The target is ribonuclease D from Bacteroidales: MTYTPNLSKITKEEIVTLPVESFPGHIVVVDRPEEVGQAVRILSASRCVGFDTETRPSFKKNQHHKVALMQLSTENVCYLFRLNHLDGIPEPLIAFLKDERITKIGLSLPDDFHMMRERVKDLRPAGFIDLQKIMPSYGIEEASLQKIYAILFGKKISKRTRLTNWDADILTDAQQNYAALDAWACLRIYQLLKSEES

The starting design is an 81-residue minibinder: GEEAKEDAKYYLRQFLMQLSDEEEIDEEELQYAVDLFLSDPPPTEEEFVEAVKKFDPEADEYTEEDLAYYVNILKDLVESN

A model of the two together, with the target as the first chain:
């Protein structure tokens, strides 16, 4: 590894002053089964995508929520799969997640895999790269997406919608942008680090 | 009862910690807020709003809808007990 960042760590005080990033591409909400096949075909053609999930937070005893949203982003388009509307993870999407020929970039993936396995017990994801595991080899000591993104790009990913209701019948524009940005940011980080290797 | 009040303390604490999203949180401020919200008389609407703003570093960027959402979570936590 030859990449040397300007910073290995960053504080929340330093991040507060940074310009806010927004997702620059198009968002496609996938909430009907007949829409899944085309979305997966387009994502498969990209060969490398950003990945994340969202779950409605539980703040009360006996409250448990299954993963509600799976985001898969190319450089230009993010597909938001509404798992609560699709009755879980549809078979074309399961096949995509298991296809090692398609690289999926995420952060802190064991948490996401746990949540996905609550919907598909025997899911065996393949082709995933966890940014949290590779950041130390690039001299970055931070583990959160917000801090890593701030170090690499000098912008902040807003967290203001992270604790919202991801099971909502209609996702707000803010929720859609936040969810798309998280997945896309993983891809953007990976591509930057790969372009700097030589 | 007492068990219900302890559950309320736990979940209220968890919510406030997640709002702050800090590696280290001021335990005295957290405990003070939790005790205030479970005291008699119950919190005012303004006290719920101030808690969101105090613990969430991005609160100045919230819309009225964002604030109402988080305030309703706090209200539900207090009122379910």
């Amino acid at each position: 590894m030859t990449y040397t960042p300007n910073l290995s760590k960053i504080t929340k005080e330093e991040i507060v002053t940074l310009p806010v990033e927004s997702f620059p591409g198009h968002i496609v909400v996938v909430d009907r089964p007949e829409e899944v096949g085309q979305a997966v075909r387009i994502l498969s053609a990209s060969r490398c995508v950003g990945f994340d999930t969202e779950t409605r937070p539980s703040f009360k005893k006996n409250q448990h929520h299954k993963v509600a949203l799976m985001q898969l982003s190319t450089e230009n388009v993010c597909y938001l799969f509404r798992l609560n509307h699709l009755d879980g993870i549809p078979e074309p999407l399961i096949a995509f997640l298991k296809d090692e020929r398609i690289t999926k970039i995420g952060l802190s993936l064991p948490d996401d895999f746990h949540m996905m396995r609550e919907r598909v017990k025997d899911l065996r994801p393949a082709g995933f790269i966890d940014l949290q595991k590779i950041m130390p080899s690039y001299g970055i000591e931070e583990a959160s997406l917000q801090k890593i993104y701030a170090i690499l790009f000098g912008k902040k990913i807003s967290k203001r919608t992270r604790l919202t209701n991801w099971d909502a019948d209609i996702l707000t524009d803010a929720q859609q942008n936040y969810a798309a940005l998280d997945a896309w940011a993983c891809l953007r980080i990976y591509q930057l680090l790969k372009s700097e290797e030589s | 009862g007492e068990e219900a009040k302890e559950d309320a303390k736990y979940y209220l604490r968890q919510f406030l910690m997640q709002l702050s999203d800090e590696e280290e949180i001021d335990e005295e401020e957290l405990q003070y807020a939790v005790d205030l919200f479970l005291s008699d008389p119950p919190p005012t609407e303004e006290e719920f709003v101030e808690a969101v703003k105090k613990f969430d570093p991005e609160a100045d960027e919230y819309t009225e809808e964002d604030l109402a959402y988080y305030v309703n979570i706090l209200k539900d936590l207090v009122e379910s007990n």

The site consists mostly of loops. The target offers hydrophobic side chains at F59 and L163 amid many positive charges, including K12, K61, K156, K159, R160 and R162. The binder meets them with helices 1, 4 and 5 and nearby loops.

Every structure and binding change here is a computer prediction, not a measurement. Each variant is made from the best design so far, the incumbent. Target residues are identified as such; all others belong to the binder.

## Variant 1

Problem: Does Q18A, in helix 1, cost us anything in binding?

Solution: No, it gains predicted binding. Glutamine lies against target L163 and forms a backbone hydrogen bond to target R162. Alanine keeps both interactions and also meets target F59, as does nearby Q14. The smaller side chain may let the helix settle against this hydrophobic patch. Q18A is carried forward.

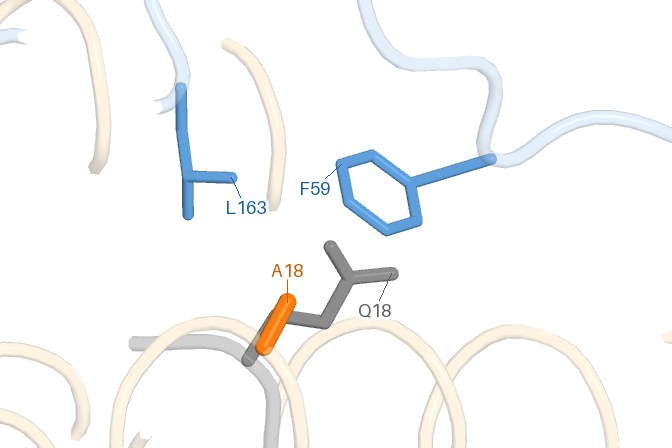
Q18A beside target F59 and L163, with the old side chain gray, the new one orange and target residues blue. In every panel, a dashed line is a polar contact in that particular model; the discussion ignores those that don't recur across predictions.

## Variant 2

Problem: Say we introduce Q14F and E22R. Gain, loss, or no real change?

Solution: A predicted loss. In helix 1, phenylalanine only grazes target F59, where glutamine sat against it. In the following loop, arginine gives up E22's salt bridge to target K12. A positive charge plausibly suits this lysine-rich surface poorly, though either mutation could be responsible. The incumbent stays.

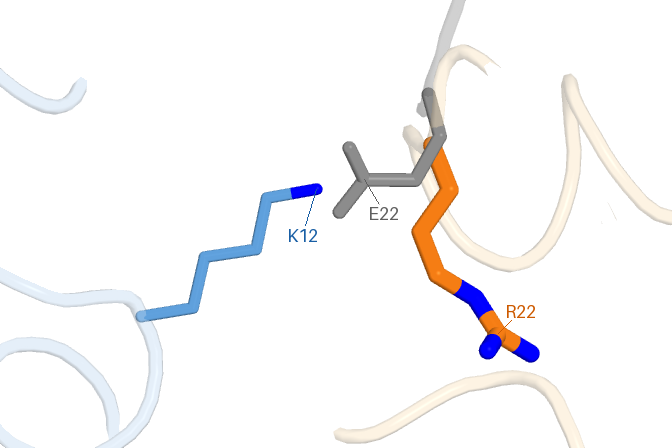
E22R with target K12.

## Variant 3

Problem: Will E3Y, S20D and I73Y let the binder engage the target more strongly?

Solution: No, far less strongly by prediction. In the incumbent, E3 hardly reaches target K61, S20's backbone bonds to target K12, and I73 in helix 5 rests on target F59. Tyrosine might crowd that last contact, but the variant cannot be placed reliably, so this is conjecture. None is kept.

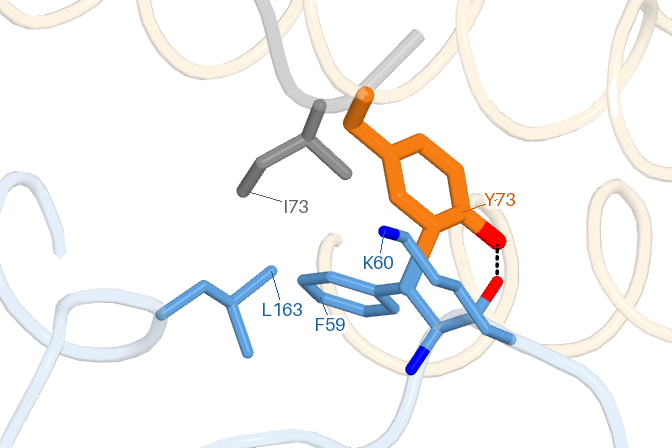
I73Y with target F59, K60 and L163.

## Variant 4

Problem: Is D7S with Y70N affinity-enhancing, affinity-reducing, or affinity-neutral?

Solution: Strongly affinity-reducing, as modelled. Serine cannot reproduce the salt bridge from D7, in helix 1, to target K61. Asparagine is much shorter than Y70, which reaches from helix 5 to hydrogen-bond with target R160's backbone and cover target L163. No dependable complex emerges to show which loss matters more, and both mutations are dropped.

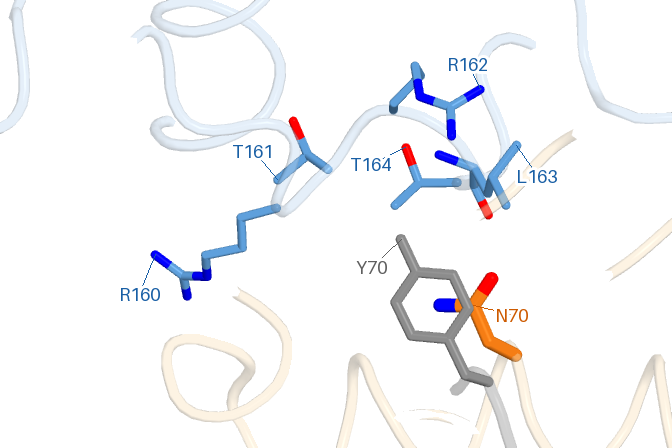
Y70N beside target residues R160 to T164.

## Variant 5

Problem: What do D7N, F15Y and Y70H do to predicted binding?

Solution: Neutral. N7 loses the salt bridge to target K61. H70 loses the backbone hydrogen bond but stays against target L163, while Y15 in helix 1 touches target L163 as well as F59. Either the lost bonds are dispensable or the added packing compensates. Comparison with Y70N tentatively suggests that a ring is useful at position 70. The incumbent stands.

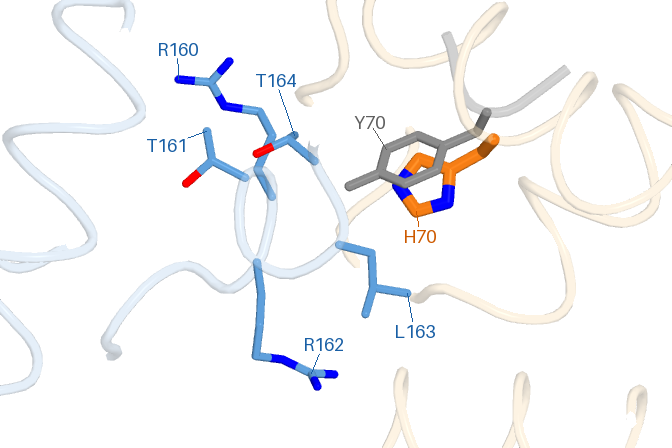
Y70H beside target residues R160 to T164.

## Variant 6

Problem: Do D56E and D66E cost us any binding?

Solution: No, computed binding improves. Each mutation keeps the negative charge and adds one methylene. Loop residue D56 only brushes target R162, whereas E56 forms salt bridges with target K12 and K159. In helix 5, E66 preserves the pairing with target R160. Elsewhere, D21 gains a bridge to target R162, and E22 to target K147. Extra reach at 56 is an appealing explanation, though it is not tested alone. Both mutations are kept.

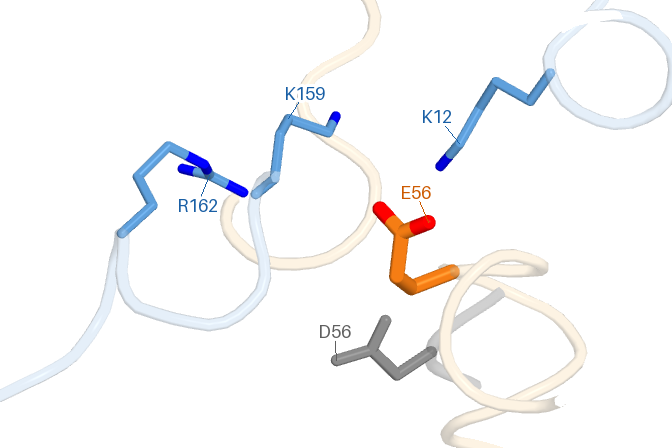
D56E with target K12, K159 and R162.

## Variant 7

Problem: Suppose helix 5 receives I73L and L77I. Does binding rise, fall or hold?

Solution: It is predicted to rise. The incumbent's I73 now scarcely meets target F59; leucine sits against the ring, and position 77 keeps its contact there. Q14 also returns to target F59, and P57 meets target V16. Leucine and isoleucine differ only in branching, so improved shape matching is a likely reason. The pair joins the incumbent.

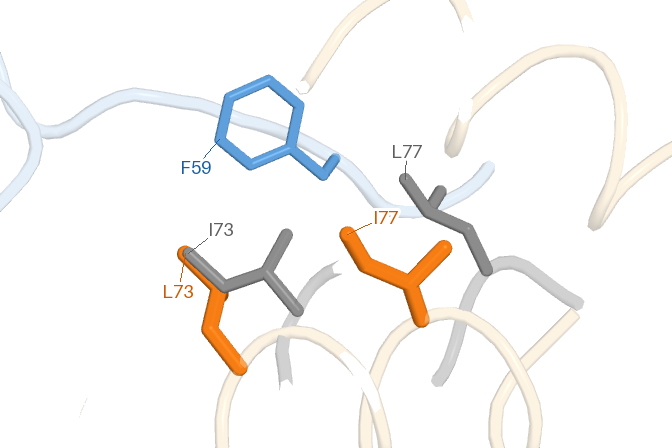
I73L and L77I with target F59.

## Variant 8

Problem: Will K5F and Y69N give a stronger grip on the target?

Solution: No, a weaker one is expected. In helix 5, asparagine preserves tyrosine's hydrogen bond to target L163's backbone but gives up its packing against target L163 and T164. Position 5, in helix 1, has no lasting target contact either way. The lost packing is the visible change, but K5F could act indirectly, so the blame stays unassigned. Neither is adopted here.

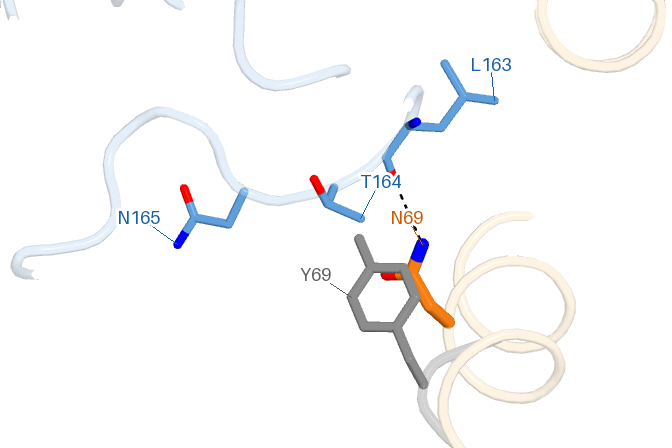
Y69N with target L163, T164 and N165.

## Variant 9

Problem: How would you categorise F37Y with E45Q: enhancing, reducing, or neutral for affinity?

Solution: Reducing, by prediction. These positions lie in helices 2 and 3, and neither holds the target before or after. Contacts shift elsewhere: Y70 gains packing, while L19 leaves target L163 and E22 loses its bridge to target K147. The contacts offer no direct explanation. We keep the incumbent.

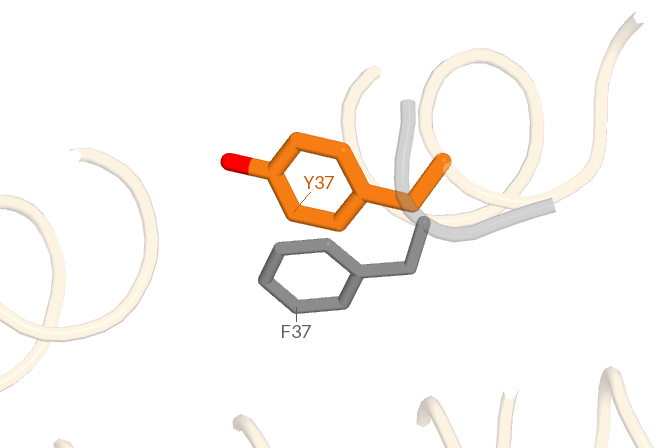
F37Y, with the old binder overlaid on the new pose and no target residue near enough to draw.

## Variant 10

Problem: What is the effect of D7E and Y69S on modelled binding?

Solution: Negative, and sharply so. E7 still touches target K61 but makes no salt bridge. Serine at 69 loses both the packing and the hydrogen bond to target L163's backbone, perhaps because it is too short. P57 also pulls away from target K12 and V16. Both mutations may contribute, and both are discarded.

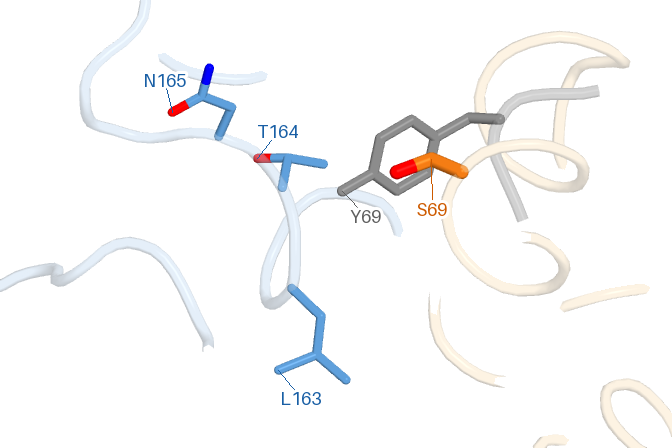
Y69S with target L163, T164 and N165.

## Variant 11

Problem: Is there a binding cost to A18K and E22R?

Solution: Yes, a large predicted one. Lysine retains alanine's contacts with target F59, L163 and R162, but brings a charge to a hydrophobic patch. Arginine loses E22's contact with target K12 and its bridge to target K147. Both add positive charge opposite a positive surface, so repulsion is a reasonable inference. The incumbent is unchanged.

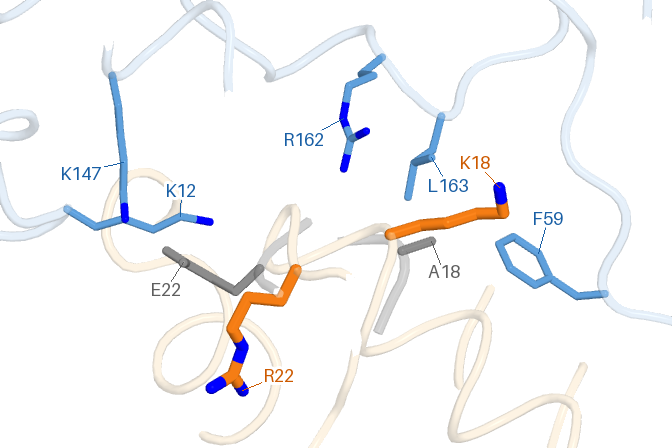
A18K and E22R with target K12, F59, K147, R162 and L163.

## Variant 12

Problem: Say we build in L19V, E58Y and E61Q. Gain, loss, or neither?

Solution: A large computed loss. In the incumbent's helix 4, E58 hydrogen-bonds to target S158 and K159 and pairs with target R160, while E61 bridges target K156 and R160. Both charges disappear, and valine shortens a helix 1 side chain that leans on target L163. Losing the acids probably hurts, but the resulting complex is too uncertain to interpret. All three are rejected.

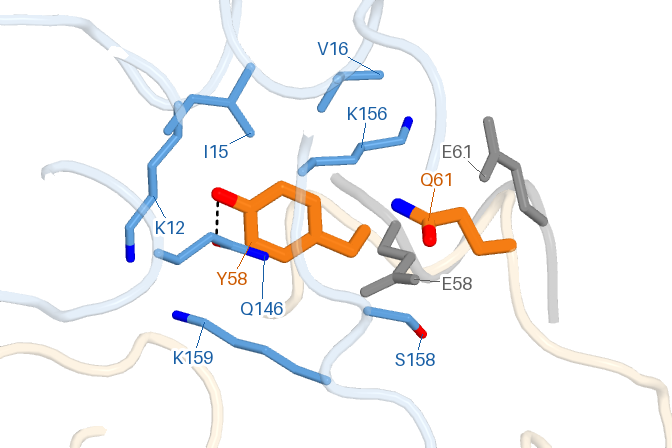
E58Y and E61Q with target residues including K156, S158 and K159.

## Variant 13

Problem: Will D35N, E47D and Y69N make the binder hold on more strongly?

Solution: Yes, more strongly in the prediction. N69 again keeps the bond to target L163's backbone without tyrosine's packing. Positions 35 and 47, in helices 2 and 3, make no persistent target contact, while L19 gains a backbone hydrogen bond to target K159. The contacts do not clearly explain the gain. Y69N fares worse alongside K5F, so its companions evidently matter. All three are carried forward.

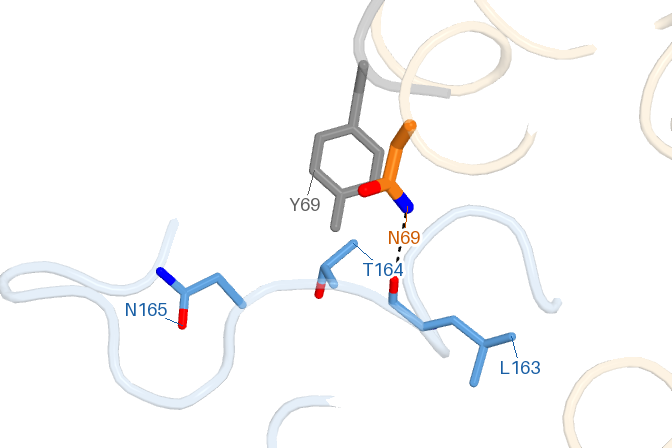
Y69N with target L163, T164 and N165.

## Variant 14

Problem: Do E23P and F37Y enhance affinity, reduce it, or leave it alone?

Solution: They enhance predicted affinity. Loop residue E23 sits near another acid, target D111. Proline removes that like-charge encounter, rests against target A143 and may stiffen the loop. Y37 remains off the interface. This points toward E23P, although a contribution from F37Y cannot be excluded. Both enter the incumbent.

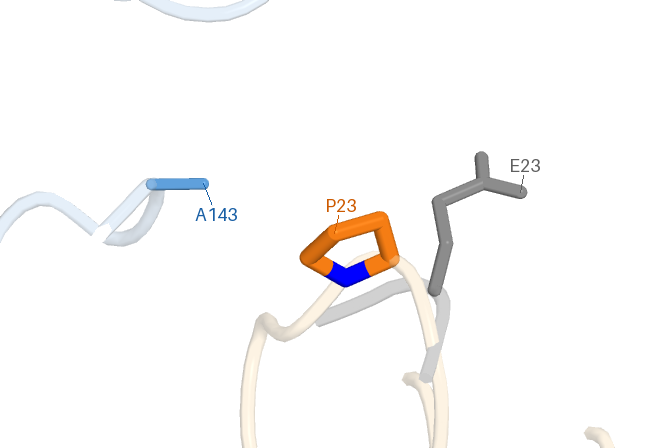
E23P with target A143.

## Variant 15

Problem: How do E22W and I77L affect computed binding?

Solution: Negatively. Despite lying near the acidic target E142, E22 makes a hydrogen bond to target S144 and a salt bridge to target K147. Tryptophan exchanges these for glancing contacts, while L77 still meets target F59. Bulk seems a poor substitute for those polar bonds, though the changed branching at 77 may also count. Neither is kept.

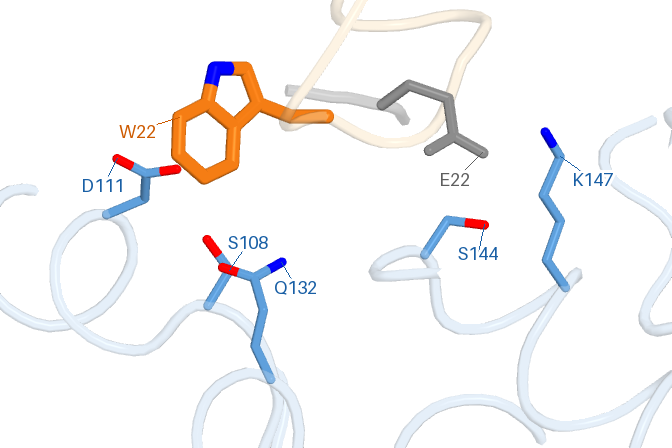
E22W with target S108, D111, Q132, S144 and K147.

## What the target wants

The best design overall is variant 14: GEEAKEDAKYYLRQFLMALSDEPEIDEEELQYAVNLYLSDPPPTEEDFVEAVKKFEPEADEYTEEELANYVNLLKDIVESN

It carries Q18A, E23P, D35N, F37Y, E47D, D56E, D66E, Y69N, I73L and L77I. Its interface is modelled confidently, and its predicted binding is far better than the starting design's.

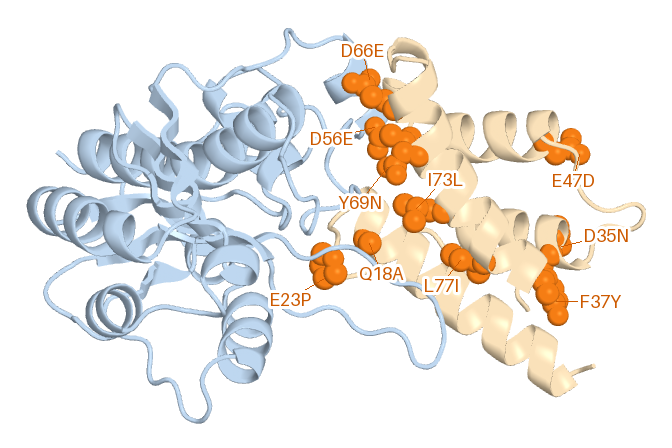
The final complex, with the target pale blue, the binder pale orange and side chains that differ from the start as orange spheres.

The predictions favor close, uncharged packing around target F59 and L163. Y11, Q14, F15, A18 and L19 supply it from helix 1, and Y70, L73 and I77 from helix 5. The preferred pattern has a small residue at 18, a ring at 70, and branched aliphatic side chains at 73 and 77. At 69, either tyrosine or asparagine can bond to the target's backbone.

Around that patch, they favor acids that reach the target's positive charges. D21, E22, E29, E56 and E61 pair with target R162, K147, K12, K159 and K156 respectively, while E58 and E66 share target R160. Position 23, near a target acid, appears better suited to proline.

They disfavor variants that put positive charge at 18 or 22, add aromatic bulk at 14, 22 or 73, use serine at 69 or asparagine at 70, or remove the acids at 58 and 61. Each of these warnings comes from combined mutations, so the individual causes remain inferences.